A phenylalanine on one strand of the target was the landmark of this site, with side chains from all three CDRs of the starting nanobody gathered around its ring. The target was NifX from Methanothermobacter, a protein involved in the biosynthesis of the nitrogenase iron-molybdenum cofactor. Every structure and binding outcome described here was computed, not measured.

Target sequence: MMVIHVIRIAVASDDGRYVNRHFADADAFIVFERIDNEIKFSEIRKLDGGKIEKHDDRWRRVLDLIDDCEIVICRRIGEKPLEEAKRRGVIVFESDDGIAAAILKSLTELNISCRV

Starting nanobody: QVQLVESGGGLVQPGGSLRLSCAASGFTFSDYLMIWVRQAPGKGPEWIAYIKPGGSPHRDDSTKGRFTISRDNAKNTLYLQMTSLKPEDTALYYCARWDNEQLAADYRGPGTQVTVSS

Computed backbone of the complex, before any changes:
Amino acid sequence: MMVIHVIRIAVASDDGRYVNRHFADADAFIVFERIDNEIKFSEIRKLDGGKIEKHDDRWRRVLDLIDDCEIVICRRIGEKPLEEAKRRGVIVFESDDGIAAAILKSLTELNISCRV
Amino acid sequence: QVQLVESGGGLVQPGGSLRLSCAASGFTFSDYLMIWVRQAPGKGPEWIAYIKPGGSPHRDDSTKGRFTISRDNAKNTLYLQMTSLKPEDTALYYCARWDNEQLAADYRGPGTQVTVSS
């Protein structure tokens, strides 16, 4: 029996137009779902505004926020968070494109078809 | 033409309440996901809450339930009910329309200023 997968894509954007936040600095991710070759808005996930007392804690909190997503798109990501994302099965793309273009490029690079 | 016009801002004391409105025209309001965003001086935009086309009123988790987003499709109006206001809520509040085909927030209003001060 084949299981139809929902692919979740998290995008670091604070303006709703461009991928414009670095992974560890992002305050919000827009989450999209690919279902039946169509990409749809799902939700906006926000990191709570609590102060980060250690540098390493913020990127871990960010990763916890979106580690159920198969794909994460952000402006840049550091080595440590990238290694942990890979360990959790999260594929990370760096981009400064518009959101739709970045999503399409990521899916094309992974050889995943979609209709936009 | 697409227009979004916010109102209801003003000066309020800490602990006070305000209800912001966003009057929409020039498009089928009921078809669109709508967003409230705020921007404090010297800071980047901050997403506050969003509501789907058929969405019910709900509290926003990022403000610990102090803000409630709702919509009245018959009046083409988006609302943000704000309670227990704090000085850090001081910002320009604007609404934005989300376009699912573009996967982007394609239009915003000019905003309404909320100032929380003693």

Numbering runs sequentially along each chain and follows no antibody scheme. The phenylalanine, F41, belonged to a hydrophobic stretch of target strands that included I30, F32, I39 and I44, flanked by a loop from S13 to R17 and a helix bearing A100. The binder's L33, Y50 and W98 met F41, its framework W47 spanned loop and strands, and its CDR3 reached both helix and loop.

## Trial 1: W98S and L103R

Two CDR3 residues were swapped together, W98S and L103R. The tryptophan had rested against target G16, I30, F32 and F41, and the leucine against target F32, I39 and A100. The variant ranked far lower than the start and could not be placed reliably on the target. Removing a large ring and putting a charge beside hydrophobic residues could each have been responsible.

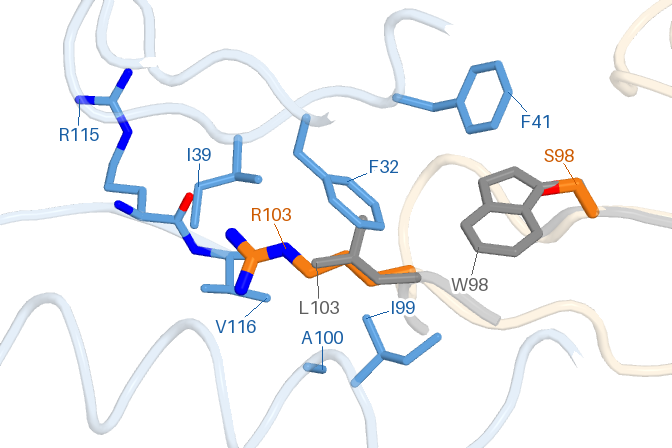
W98S and L103R laid onto the earlier pose near target F32, I39, F41 and A100, with old side chains gray, new ones orange and target residues blue. Only one of the repeated predictions is pictured each time, with dashes for its possible hydrogen bonds; the text counts only contacts that most of the models share.

## Trial 2: A105L

The swap A105L enlarged a CDR3 residue that lay against target G16 and hydrogen-bonded through its backbone to G16 and R17. Computed binding went up sharply, and this became the current lead. Leucine made the same contacts, so these do not explain the gain, though a larger side chain may have covered the loop more fully.

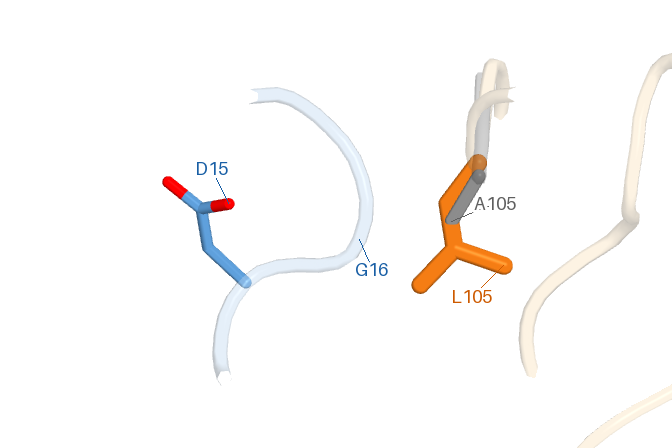
A105L beside target D15 and G16.

## Trial 3: Y50V

In CDR2, Y50V replaced a ring that lay across target F41, E43 and I44. The variant underperformed the current lead in silico by a wide margin. Valine reached only F41, and binder W98 lost touch with target I30. A short side chain apparently could not span this strand.

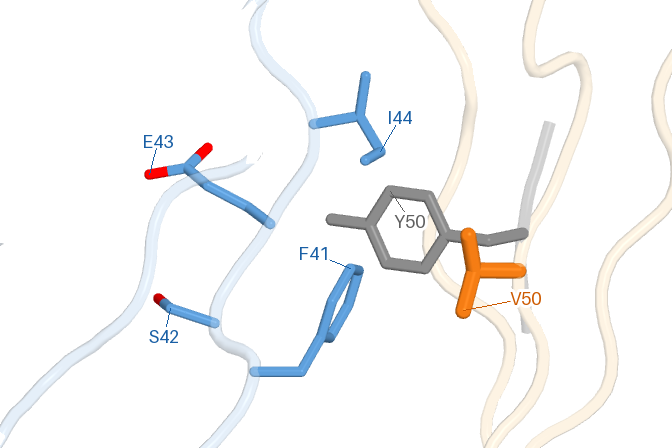
Y50V along target F41, S42, E43 and I44.

## Trial 4: L33V, P57T and A104T

This trial combined L33V, P57T and A104T. Binder L33 had leaned on target F41, P57 had no lasting contact, and A104 only grazed target G16 and R17. The ranking hardly moved, and the swaps were not kept. V33 still met F41, T57 stayed uninvolved, and T104 hydrogen-bonded to the G16 backbone. Binder K52 gained contact with target F41 and a bond to the S42 backbone, while binder N100 bonded to the backbone of target I39. Extra contacts did not guarantee a better prediction.

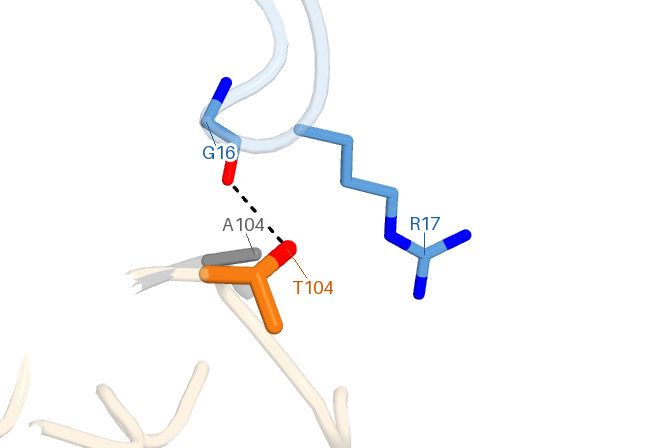
A104T next to target G16 and R17.

## Trial 5: L33V, Q102K and A104R

Here L33V, at the contact with target F41, came with Q102K and A104R. Binder Q102 had brushed target A100, as A104 had brushed target G16 and R17. The combination ranked higher and became the current lead. V33 kept F41, K102 remained peripheral, and R104 lay against R17. Binder K52 again engaged target F41 and S42, and binder N100 bonded to the F41 backbone. L33V and the K52 contacts had also appeared in trial 4, which hints at the CDR3 swaps, but neither was isolated.

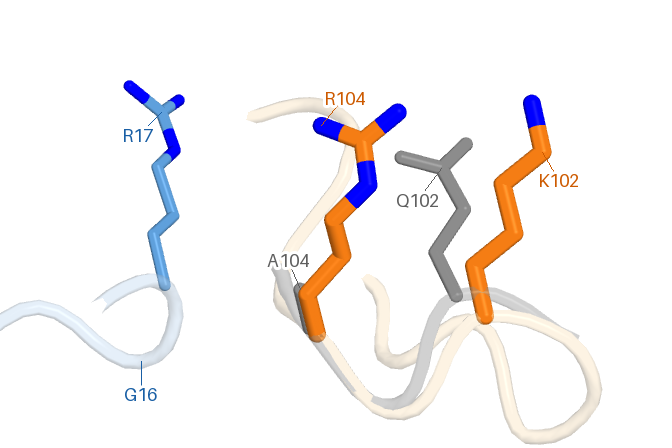
A104R and Q102K, with target G16 and R17.

## Trial 6: V33I and R104Y

The swaps V33I and R104Y altered residues resting on target F41 and R17, respectively. The result was inferior by the score. Both new side chains kept those partners, and binder W98 picked up target G16, so the contacts offer no explanation for the drop.

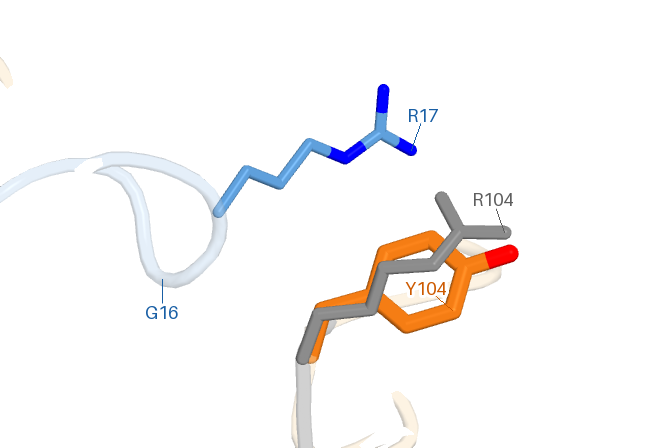
R104Y beside target G16 and R17.

## Trial 7: V33Y and L105N

V33Y put a ring at the position facing target F41, while L105N replaced the leucine that covered target G16 and bonded to its backbone. Computed binding went down steeply, and no dependable pose emerged. Tyrosine may have crowded F41, or asparagine may have been too polar a cover for the loop.

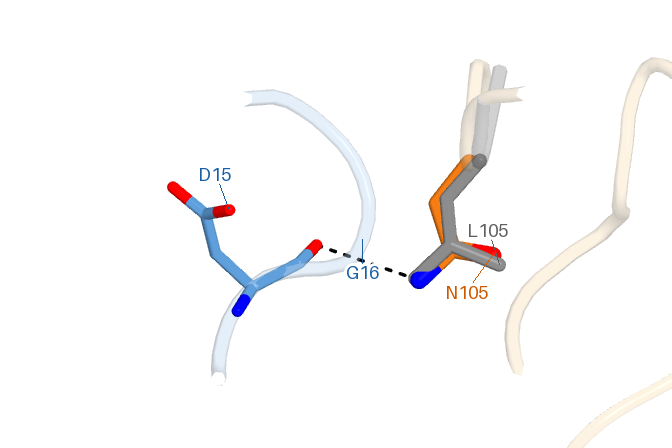
L105N near target D15 and G16.

## Trial 8: V33I

On its own, V33I added a carbon to the CDR1 side chain touching target F41. It ranked about level with the current lead, which stayed in place. Isoleucine held the same contact, although binder N100 lost its bond to the F41 backbone. Either branched side chain seemed to fit.

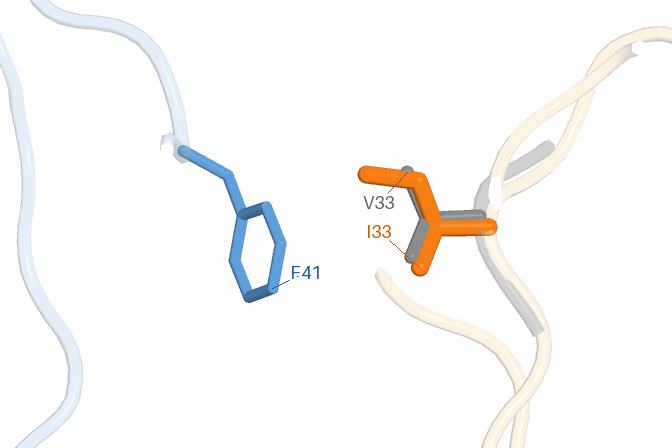
V33I against target F41.

## Trial 9: R104E

R104E reversed the charge of the binder residue lying against target R17. Computed binding was essentially unchanged, and arginine was retained. Glutamate only skimmed target G16 and R17, forming no salt bridge, while binder I35 gained contact with target I44. Charge at this position appeared to matter little, perhaps because water screened it.

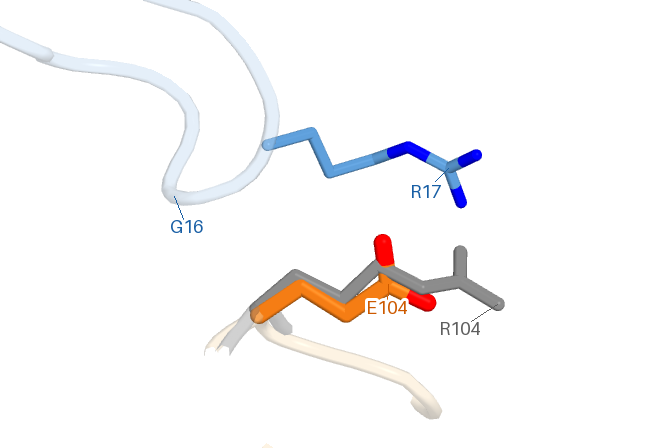
R104E with target G16 and R17.

## Trial 10: V33I and N100E

V33I, next to target F41, was now paired with N100E. The asparagine had touched target K40 and hydrogen-bonded to the F41 backbone. This pair outperformed the current lead in silico and took its place. I33 stayed on F41, and E100 kept the backbone bond without the K40 contact. Since V33I alone had been neutral, glutamate probably supplied the gain, at least in this pairing. Attraction to nearby K40 is plausible, though no salt bridge to it was seen.

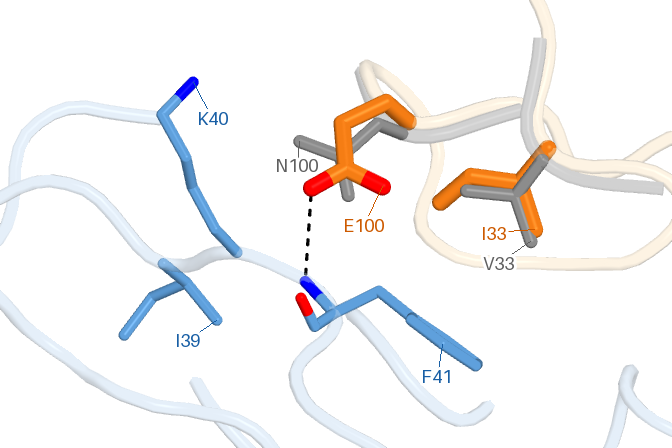
N100E and V33I around target I39, K40 and F41.

## Trial 11: Y50M

With Y50M, a flexible chain replaced the ring spanning target F41, E43 and I44. The variant was far inferior by the score. Methionine reached F41 and I44 but not E43. Binder K52 lost target F41 and S42, and W98 lost target I30, despite new contacts from binder W47 to F41 and from D106 to target R17. Taken with Y50V, this suggested that the tyrosine also helped seat its neighbours.

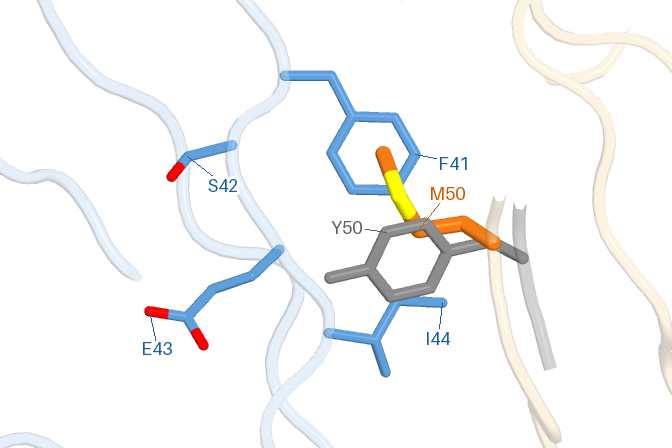
Y50M along target F41, S42, E43 and I44.

## Trial 12: W98T, E100D and R104N

Three CDR3 swaps came together: W98T, E100D and R104N. Binder W98 had covered target I30, F32 and F41, E100 had bonded to the F41 backbone, and R104 had touched the similarly charged target R17. The design ranked much lower, with no trustworthy placement on the target. Loss of the tryptophan is the likeliest cause, although this trial could not separate the three.

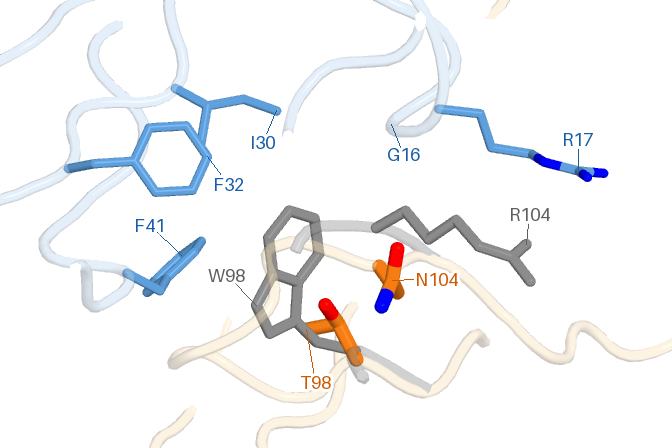
R104N and W98T laid onto the earlier pose, with target G16, R17, I30, F32 and F41.

## Trial 13: R104N and L105V

R104N and L105V changed adjacent residues facing the target loop, where the arginine had met R17 and the leucine had covered and bonded to G16. Computed binding went down a long way. The nanobody shifted, leaving N104 faintly touching target C114 and R115, and V105 without a stable partner. Valine branches close to the backbone and may have disturbed the pairing with G16, but the asparagine could have contributed.

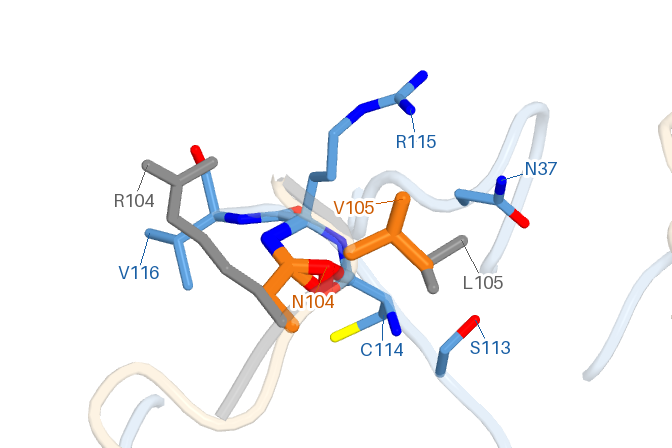
L105V and R104N, with the old binder laid onto the new pose near target N37, C114 and R115.

## Trial 14: E100D and L105M

E100D shortened the acid bonded to the backbone of target F41, and L105M replaced the leucine over target G16. The pair underperformed in silico. D100 kept its bond and touched target K40 and F41, while M105 preserved the G16 contacts. The backbones of binder M105 and D106 bonded to target R17, and W98 reached G16, but binder R104 came away from R17. These mostly added contacts do not account for the decline.

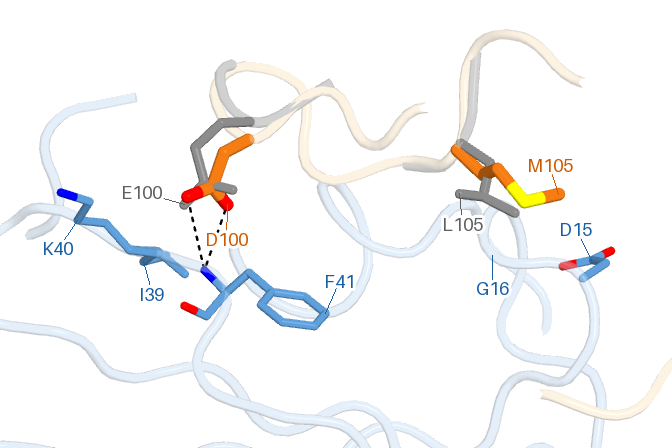
L105M and E100D with target D15, G16, K40 and F41.

## Trial 15: W98Y

The single swap W98Y exchanged one aromatic residue for another over target I30, F32 and F41. It ranked far below the current lead, and the prediction settled on no convincing pose. With the tryptophan now isolated, aromatic character alone looked insufficient. The patch probably needed the broader indole, or tolerated a hydroxyl poorly.

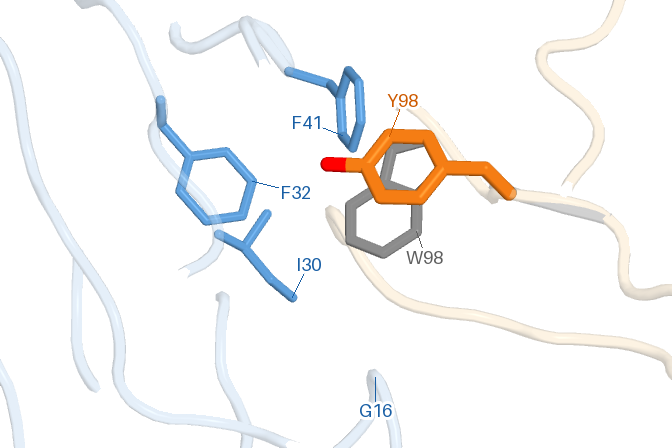
W98Y laid onto the earlier pose, among target G16, I30, F32 and F41.

## Trial 16: I33V, L103V and R104E

This trial brought together I33V, L103V and R104E. Binder I33 had touched target F41, L103 had nestled among target F32, I39 and A100, and R104 had met target R17. The variant was comparable by the score and was not carried forward. V33 kept F41, V103 kept F32 and A100 but lost I39, and E104 scarcely reached the loop. Binder W47 gained target D15, and W98 gained target G16. A smaller hydrophobic residue at binder position 103 seemed tolerable in this company.

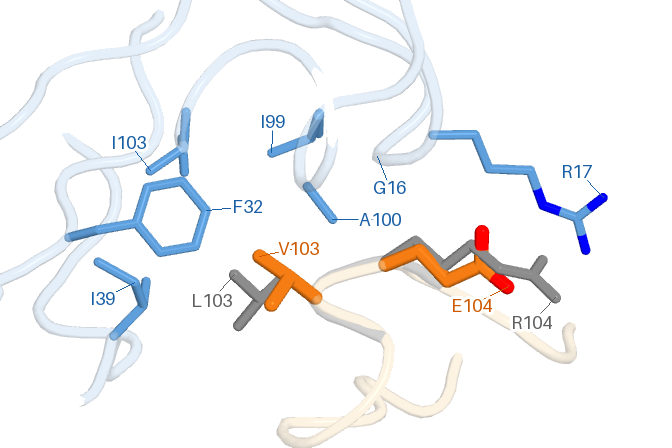
L103V and R104E with target R17, F32, I39 and A100.

## Trial 17: I33V, K52F and G54N

I33V was joined by K52F and G54N in CDR2. Both I33 and K52 had touched target F41, the lysine also bonding to the backbone of target S42, while G54 had no regular partner. Computed binding went down. F52 met F41 without the S42 bond, V33 only grazed F41, and N54 stayed free, although binder Y50 gained a bond to the backbone of target I44. A phenyl ring cannot replace lysine's hydrogen bond, which may explain part of the loss.

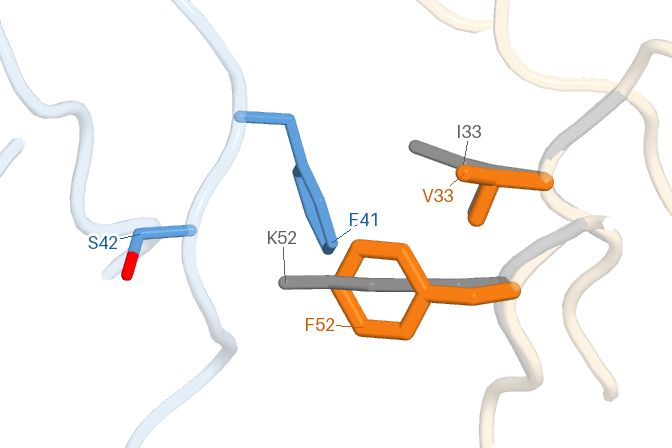
K52F and I33V beside target F41 and S42.

## Trial 18: I33V, E100K and R104E

Two charge reversals, E100K and R104E, accompanied I33V. Binder I33 had rested on target F41, E100 had bonded to its backbone, and R104 had lain against target R17. The design ranked lower. V33 and E104 kept those partners, but K100 made no persistent contact. The other two swaps had appeared in neutral variants, so suspicion falls on the lysine, which lost the bond and may have been repelled by target K40.

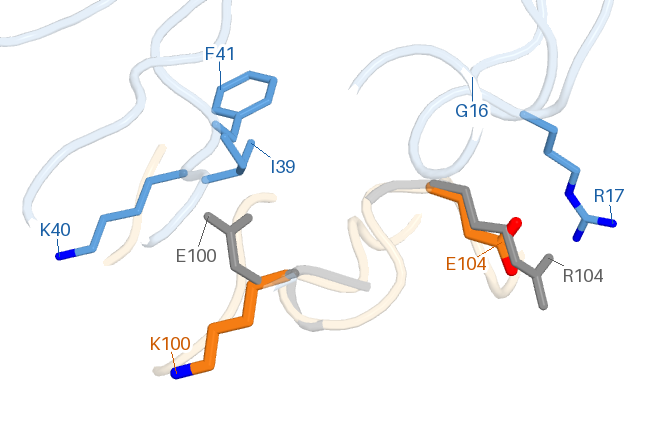
R104E and E100K with target R17, K40 and F41.

## Trial 19: W98V and L103I

W98V and L103I changed the residues covering target I30, F32 and F41 and target F32, I39 and A100, respectively. The variant underperformed heavily in silico, and its position on the target was left uncertain. As with every other replacement of W98, the missing indole was the probable cause, though isoleucine's share is unknown.

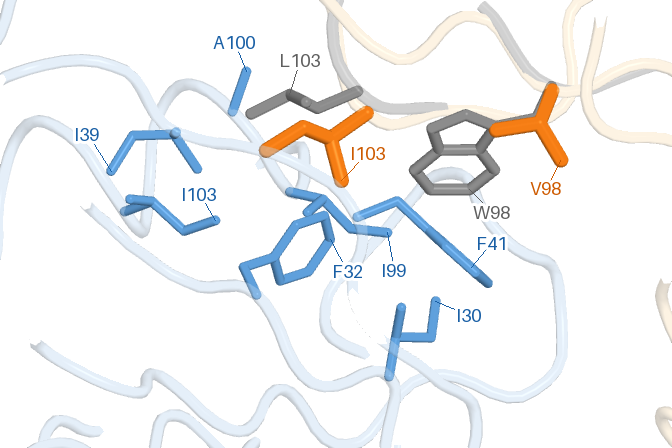
L103I and W98V laid onto the earlier pose, near target I30, F32, I39, F41 and A100.

## The best design and what the target favored

The design from trial 10 ranked highest, far above the start, and its interface was predicted with confidence. It differed from the start by L33I, N100E, Q102K, A104R and A105L.

Final nanobody: QVQLVESGGGLVQPGGSLRLSCAASGFTFSDYIMIWVRQAPGKGPEWIAYIKPGGSPHRDDSTKGRFTISRDNAKNTLYLQMTSLKPEDTALYYCARWDEEKLRLDYRGPGTQVTVSS

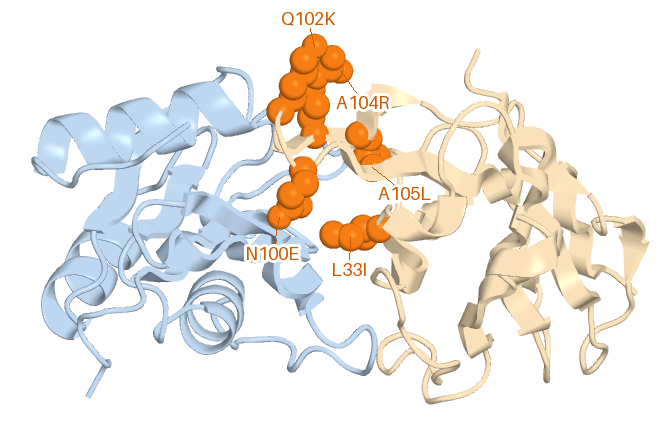
The whole final complex, with the target pale blue, the binder pale orange and side chains that differ from the start as orange spheres.

The predictions favored large aromatic side chains on the target's hydrophobic strands: tryptophan at binder position 98 over target I30, F32 and F41, and tyrosine at 50 across target F41, E43 and I44. They also favored leucine at 105, covering target G16 and pairing with its backbone. Aliphatic residues completed the patch with more latitude, isoleucine or valine serving at binder position 33 and leucine or valine at 103.

At the rim, the favored design bonded to the target's backbone, through binder K52 to S42 and binder E100 to F41. Binder position 104 accepted either charge. The framework also contributed, with P45 and W47 on the target loop and E46 and S62 engaging target K46, but these positions were never varied.

The clearest things to avoid, by these predictions, were replacing W98, even with tyrosine, and removing the ring of Y50. Asparagine or valine at binder position 105, arginine at 103, tyrosine at 33 or 104, lysine at 100 and phenylalanine at 52 also warrant caution, although each was seen only alongside other swaps.